# Substitutions in a minibinder against an LprI-like protein

The target is a lysozyme inhibitor LprI-like N-terminal domain-containing protein from Erwiniaceae.

Target sequence, possibly a single domain: MKKIKFLLICSLVTCTGFSYASSKLPDILSNKEVDLCSSKFGDNNDECLSEISNKSELSLKQVYDQKLKNIESFDYNLWWMGSEEQKQQMITKFKASQKTWINYRDTFCQAAVTSAQSTHDLGKVTTSCILNMNERRIEEINFVNTNMTD

Starting minibinder, 80 residues: SGSDLDFPRRQIQAALNAKTPDHAIHLLSNVLGFLKQNKFWQDPDDPEDAKVIAEIEALQAEAKRYLAIFRAEAERLRNQ

Folding the sequences together gives this model.
Amino acid sequence: MKKIKFLLICSLVTCTGFSYASSKLPDILSNKEVDLCSSKFGDNNDECLSEISNKSELSLKQVYDQKLKNIESFDYNLWWMGSEEQKQQMITKFKASQKTWINYRDTFCQAAVTSAQSTHDLGKVTTSCILNMNERRIEEINFVNTNMTD
Amino acid sequence: SGSDLDFPRRQIQAALNAKTPDHAIHLLSNVLGFLKQNKFWQDPDDPEDAKVIAEIEALQAEAKRYLAIFRAEAERLRNQ
Repeated sequence: MKKIKFLLICSLVTCTGFSYASSKLPDILSNKEVDLCSSKFGDNNDECLSEISNKSELSLKQVYDQKLKNIESFDYNLWWMGSEEQKQQMITKFKASQKTWINYRDTFCQAAVTSAQSTHDLGKVTTSCILNMNERRIEEINFVNTNMTD
Repeated sequence: SGSDLDFPRRQIQAALNAKTPDHAIHLLSNVLGFLKQNKFWQDPDDPEDAKVIAEIEALQAEAKRYLAIFRAEAERLRNQ
């Protein structure tokens, strides 16, 4: 057991490592696709921003609709003691979760862009917020499974 | 909260009070983007969502009318 000296060195440094955890906060108001719109079109970027926003919304809706279709088509007899009522409750809760989340996203982004309202960046930060939140939501939806392994 | 449309209404009022047509155009363009996205997620077969859609469409029409006015004013000022 010859590792004691190594532990003493670590304890004397007194874990300042957590001080760097906040150095690069996720910037919900910054997005690479939005930056490309600004670099291509300058202040005349509204159509570009609208196009990437529409594409992002469509992607989210496609992922949501496909998952809902998978839930609706699932044979609940494959579940341990499964029932039609359990399946209908899953469908109802999945739909409600999406409706609540859309409302959350829109309210959050409205709050987050407030400091930019008197700037040329308003459209940029608004679109960035929507795109970034949609990407995270797509990942969350993809974790919803009809087949539980274990 | 059922008043997600309070923000678009305040933005339209702010555009009417903007010091320049270009500022008004930015505010109105932003609010039209929010209204379009909010409308996209409404289910027209849900009676409560149908009410929200009607409110969104009224706000869209109002914002588009003002947007056209401020764009014309901005162009007139540039041609002086």

The target's site is mostly helical. It mixes charged residues such as Glu57, Lys61 and Asp106 with nonpolar ones such as Leu60 and Ile102, and includes a loop carrying Ser118, Thr119 and His120. All structures and binding effects here are computed, not measured.

## Candidate 1: Phe40→Lys

What does Phe40→Lys do in the binder's second helix?

Result: Predicted binding is weaker than for the starting design. Phenylalanine lies against the target's Glu57 and Lys61, whereas the lysine variant cannot be placed reliably. Lost nonpolar contact or repulsion from Lys61 may be responsible.

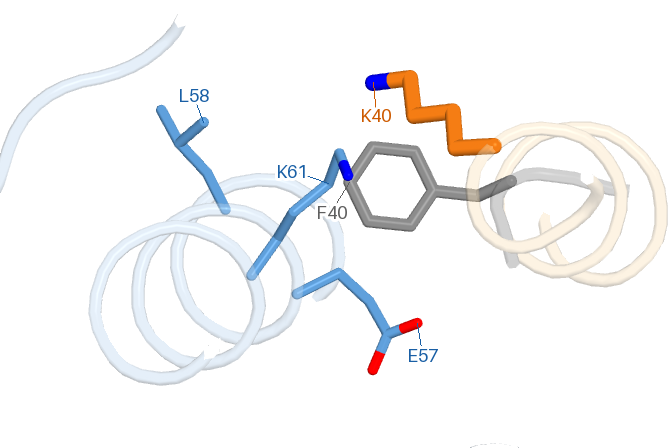
Phe40→Lys, with the old side chain gray, the new one orange, and target Glu57, Leu58 and Lys61 blue. Only one of the repeated predictions is pictured each time, with dashes for its possible hydrogen bonds; the text follows the consensus of the predictions, so the two can differ.

## Candidate 2: His26→Asp

How does His26→Asp fare, earlier in that helix?

Result: Predicted affinity increases greatly, making this the running best. Histidine only touches the target's His120; aspartate also hydrogen-bonds to it, suggesting that a carboxylate suits this ring. Elsewhere, binder Gln11 gains a hydrogen bond to target Gln117, while binder Asn38 and Asp46 lose their links to target Asp106 and Lys99, respectively.

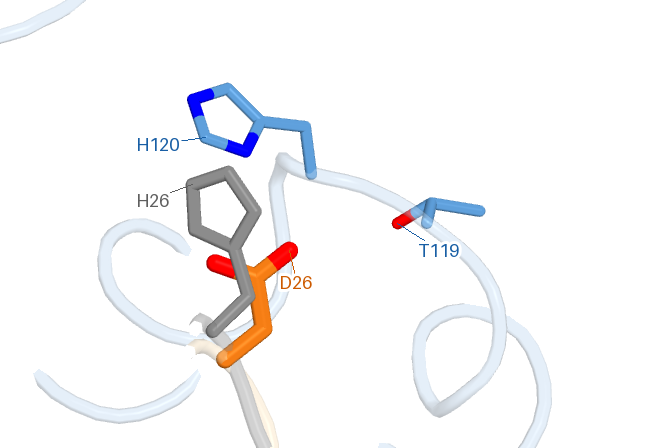
His26→Asp beside target Thr119 and His120.

## Candidate 3: Asn30→Met

What follows from Asn30→Met, one turn along?

Result: The modelled interface deteriorates sharply. Asparagine touches target Leu122 and hydrogen-bonds to Thr126. Methionine yields no dependable binding arrangement, perhaps because the spot needs a short, polar side chain.

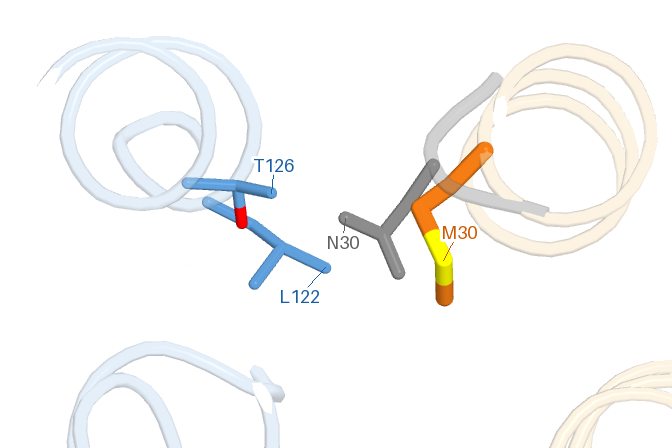
Asn30→Met with target Leu122 and Thr126.

## Candidate 4: Trp41→Asn

How does Trp41→Asn, late in the second helix, compare?

Result: It ranks far worse. Tryptophan hydrogen-bonds to target Glu57 and nestles against Leu60, Lys61, Gln98 and Ile102. Asparagine is probably too small to span that surface, and the binder's placement becomes uncertain.

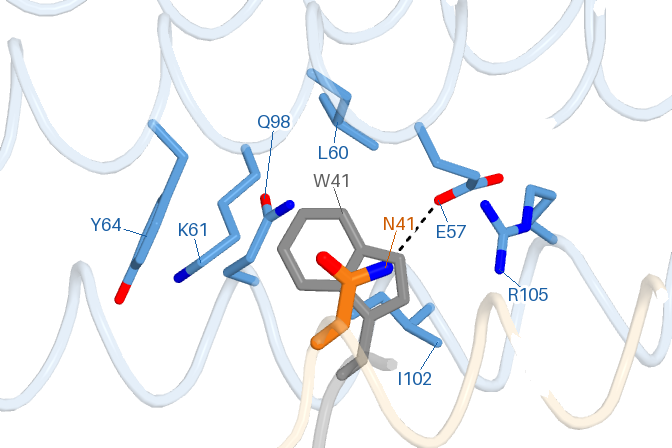
Trp41→Asn among target Glu57, Leu60, Lys61 and Ile102.

## Candidate 5: Asp26→Pro

What happens with Asp26→Pro in the second helix?

Result: Predicted affinity decreases. Proline loses the hydrogen bond to target His120 and only grazes Thr119 and Leu122. Binder His23 also loses its bond to the backbone of target Gln117. Lacking a backbone NH, proline may disturb the helix too.

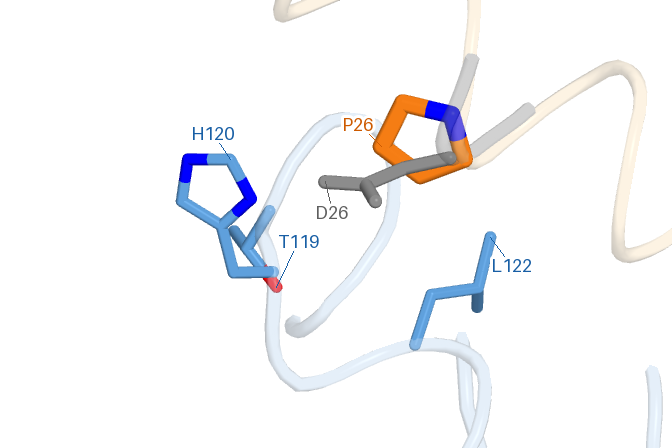
Asp26→Pro near target Thr119, His120 and Leu122.

## Candidate 6: Phe34→Arg

Where does Phe34→Arg, midway along the second helix, rank?

Result: It ranks worse. Phenylalanine rests against target Asp106; arginine adds a salt bridge to it, a hydrogen bond to its backbone and contact with Thr126. However, binder Gln11 and Lys36 lose hydrogen bonds to target Gln117 and Asn54, which may outweigh the local gains.

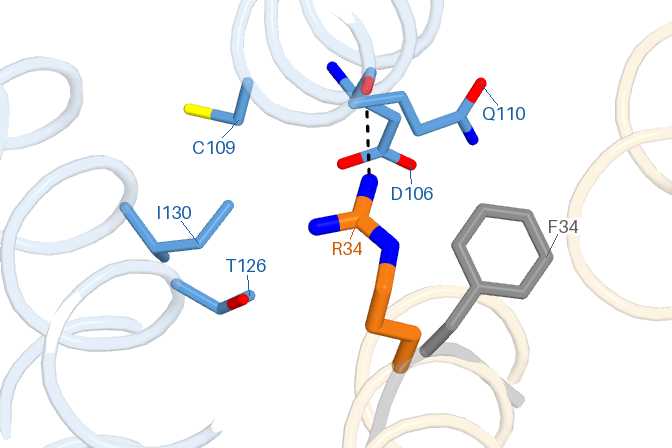
Phe34→Arg with target Asp106, Gln110 and Thr126.

## Candidate 7: Gln37→Ile

What is the effect of Gln37→Ile, a turn further on?

Result: The substitution is expected to reduce affinity. Isoleucine keeps glutamine's contacts with target Glu57 and Ile130 but not its hydrogen bond to Ser53. A branched, wholly nonpolar side chain may sit poorly in these partly charged surroundings.

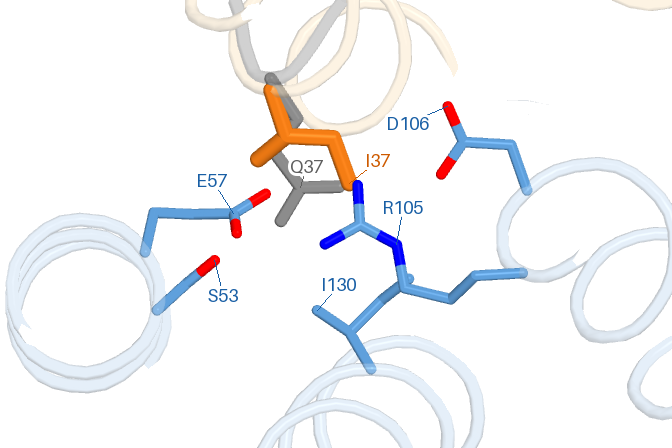
Gln37→Ile beside target Ser53, Glu57 and Ile130.

## Candidate 8: Phe40→Ile

How does the design respond to Phe40→Ile in the second helix?

Result: The modelled interface improves, and Ile40 joins the running best. Like phenylalanine, it touches target Glu57, Leu58 and Lys61. A smaller nonpolar group may let its neighbours settle: among other shifts, binder Trp41 now reaches target Tyr64, and binder Gln37 hydrogen-bonds to target Glu57.

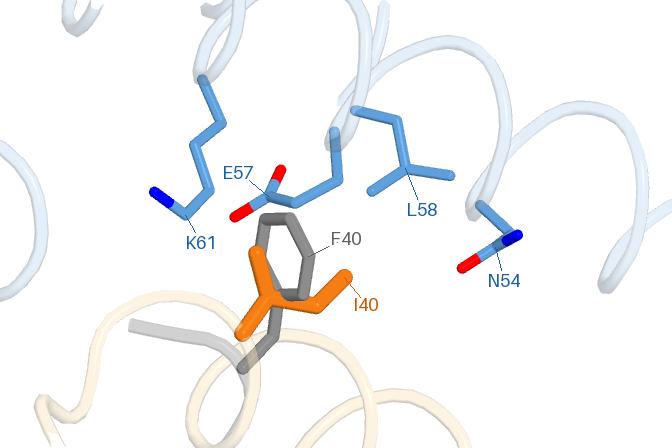
Phe40→Ile with target Glu57, Leu58 and Lys61.

## Candidate 9: Phe7→Trp

What about Phe7→Trp in the first helix?

Result: Predicted binding is weaker. Either ring leans on target Gln110, but the larger one may shift the binder. Its Gln37 loses the hydrogen bond to target Glu57, and its Ile40 loses contact with target Leu58.

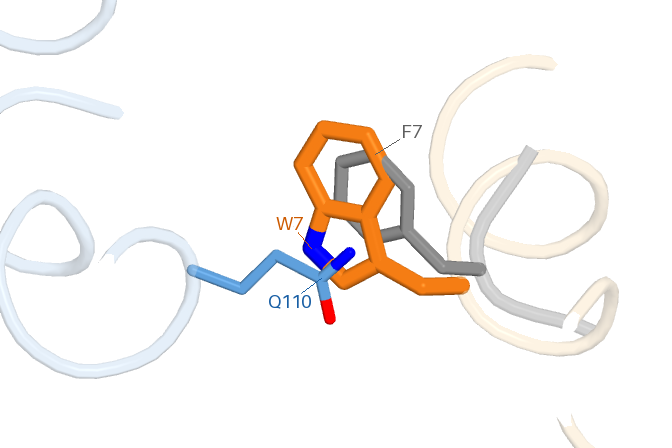
Phe7→Trp beside target Gln110.

## Candidate 10: Ser3→Pro

What comes of Ser3→Pro in the binder's N-terminal loop?

Result: This candidate ranks better and becomes the running best. Serine has no consistent contact with the target, and proline merely brushes its Asn103. The contacts do not explain the gain, though proline might stiffen the loop.

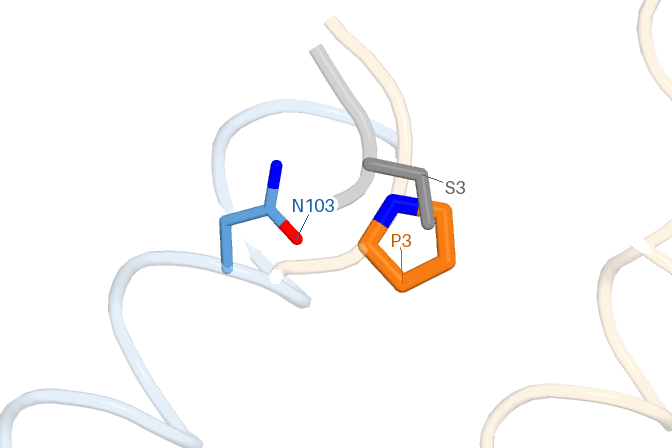
Ser3→Pro near target Asn103.

## Candidate 11: Asn38→Tyr

How does Asn38→Tyr play out in the second helix?

Result: Predicted affinity decreases steeply. In the running best, asparagine again hydrogen-bonds to target Asp106, whereas tyrosine only skims Asp106 and Gln110. Binder Gly2 also loses its backbone bond to target Asn103. The bulky ring probably cannot reproduce the short amide's geometry.

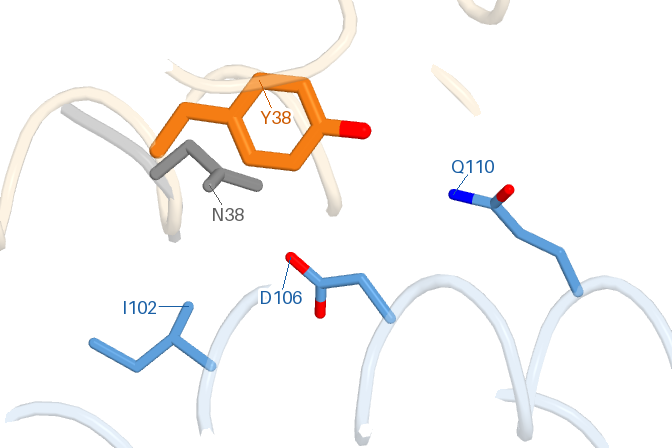
Asn38→Tyr with target Ile102, Asp106 and Gln110.

## Candidate 12: Gln37→Tyr

And Gln37→Tyr, next door?

Result: The modelled interface deteriorates. Glutamine hydrogen-bonds to target Ser53 and Glu57; tyrosine instead lies against Glu57, Arg105 and Ile130. A rigid ring may adapt less well here than a flexible polar chain.

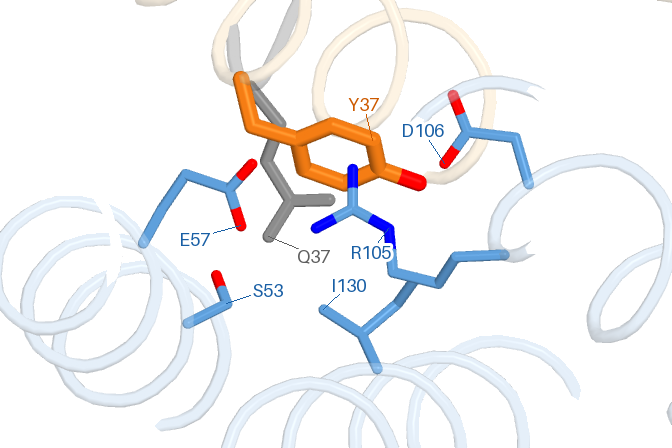
Gln37→Tyr among target Ser53, Glu57, Arg105 and Ile130.

## Candidate 13: Asp26→Leu

What does Asp26→Leu bring to the second helix?

Result: It is expected to reduce affinity. Leucine still touches target His120 but cannot hydrogen-bond to it, which suggests that aspartate's polar interaction matters beyond simple contact.

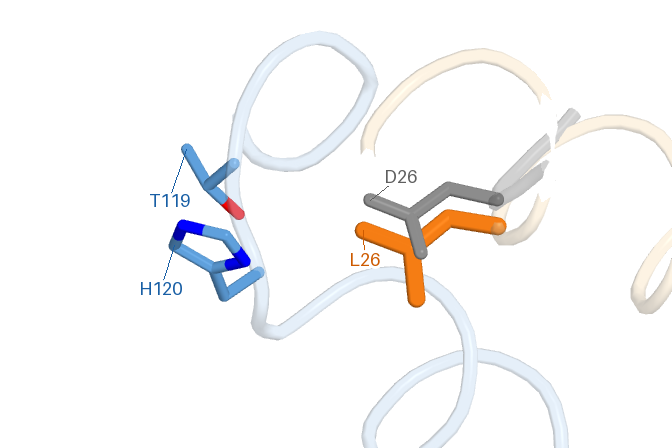
Asp26→Leu beside target Thr119 and His120.

## Candidate 14: Ser1→Thr

How does Ser1→Thr, at the binder's N-terminus, compare?

Result: Predicted affinity is essentially unchanged, so the running best keeps serine. Serine lightly touches target Lys99 and Asn103, while threonine's backbone hydrogen-bonds to Asn103. A bond at a presumably mobile chain end may be worth little.

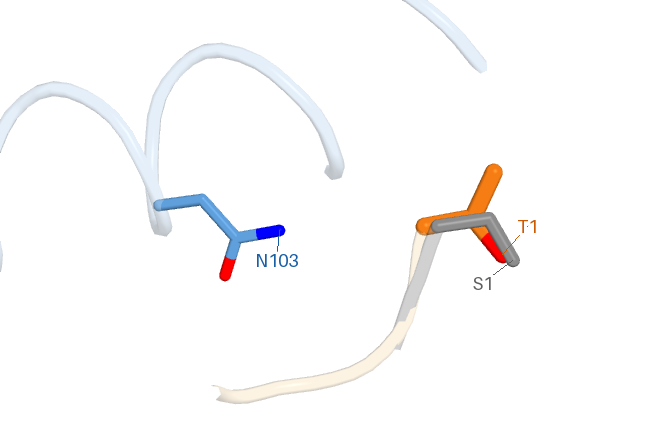
Ser1→Thr near target Asn103.

## Candidate 15: Trp41→Ser

What happens with Trp41→Ser in the second helix?

Result: Predicted binding is much weaker, and no trustworthy complex emerges. Tryptophan covers target Glu57, Leu60, Lys61, Tyr64, Gln98 and Ile102, a patch that tiny serine would probably leave mostly bare.

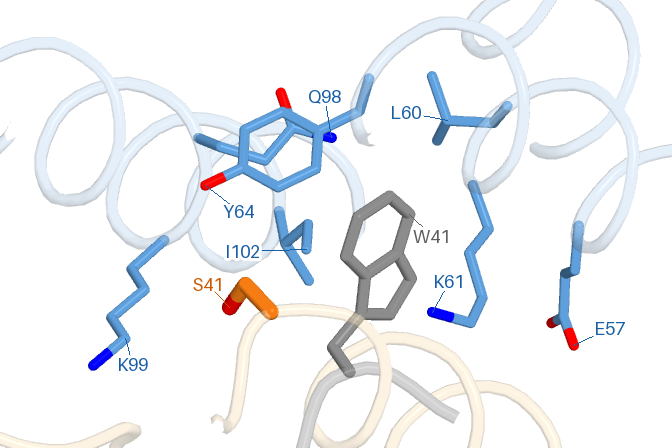
Trp41→Ser among target Glu57, Leu60, Tyr64 and Ile102.

## Candidate 16: Trp41→Tyr

Where does Trp41→Tyr rank at the same position?

Result: It ranks far worse. The binder cannot be positioned with confidence, so the new contacts are unknown. An aromatic ring alone seems insufficient to replace tryptophan's broad packing and its hydrogen bond to target Glu57.

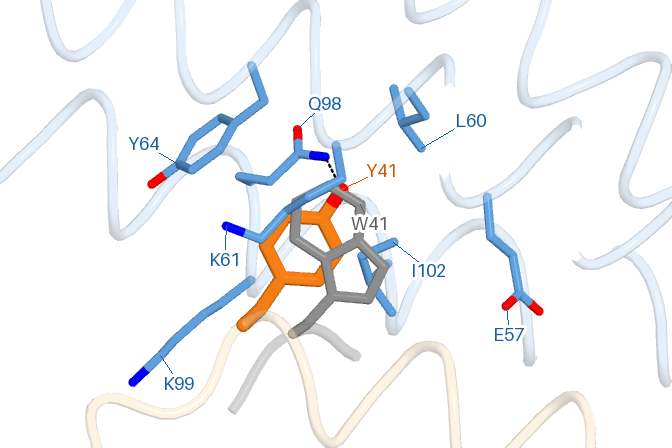
Trp41→Tyr with target Glu57, Lys61, Tyr64 and Gln98.

## Candidate 17: Trp41→His

And how does Trp41→His fare?

Result: Predicted affinity decreases. Histidine retains the hydrogen bond to target Glu57 and contact with Leu60 and Ile102, but loses Lys61, Tyr64 and Gln98. Its ring NH may mimic tryptophan's, which would explain a smaller loss than with asparagine, serine or tyrosine.

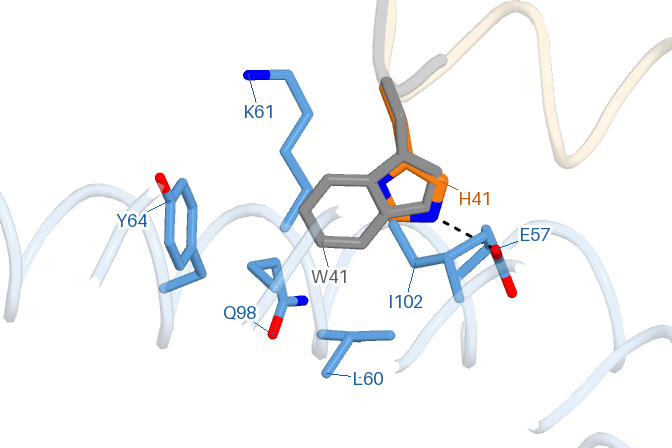
Trp41→His beside target Glu57, Leu60 and Ile102.

## Candidate 18: Gln37→Arg

What follows from Gln37→Arg in the second helix?

Result: Predicted binding is stronger, and this becomes the running best. Arginine lies along target Glu57 and Ile130, yet gives up glutamine's hydrogen bonds to Ser53 and Glu57 and approaches the like-charged Arg105. Binder Gln11 also loses its bond to target Gln117. These contacts leave the gain unexplained.

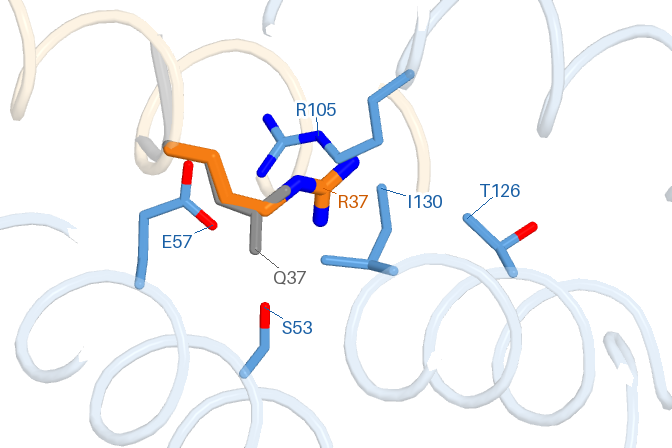
Gln37→Arg among target Ser53, Glu57, Arg105 and Ile130.

## His26→Asp, Phe40→Ile, Ser3→Pro and Gln37→Arg together

Candidate 18, carrying these substitutions, is the best overall. Its interface is modelled with confidence, and its predicted binding is far stronger than the starting design's.

Final sequence: SGPDLDFPRRQIQAALNAKTPDHAIDLLSNVLGFLKRNKIWQDPDDPEDAKVIAEIEALQAEAKRYLAIFRAEAERLRNQ

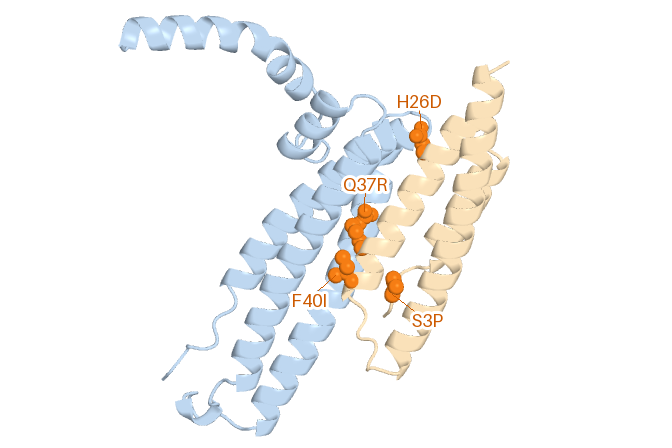
The final complex, with the target pale blue, the binder pale orange and side chains that differ from the start as orange spheres.

What does this target want from a binder? The predictions favor an interface carried by the binder's second helix. Trp41 supplies a broad ring and a hydrogen bond to target Glu57. Short polar side chains, Asp26, Asn30 and Asn38, pair with the target's His120, Thr126 and Asp106, respectively. Among the residues tried, the predictions also favor compact, nonpolar isoleucine at binder position 40, long, flexible arginine at 37, phenylalanine at 7 and 34, and proline at 3.

They argue most strongly against replacing Trp41, or exchanging Asn30 for methionine or Asn38 for tyrosine. They also disfavor histidine, proline or leucine at 26, lysine at 40, isoleucine or tyrosine at 37, tryptophan at 7, and arginine at 34, despite its salt bridge.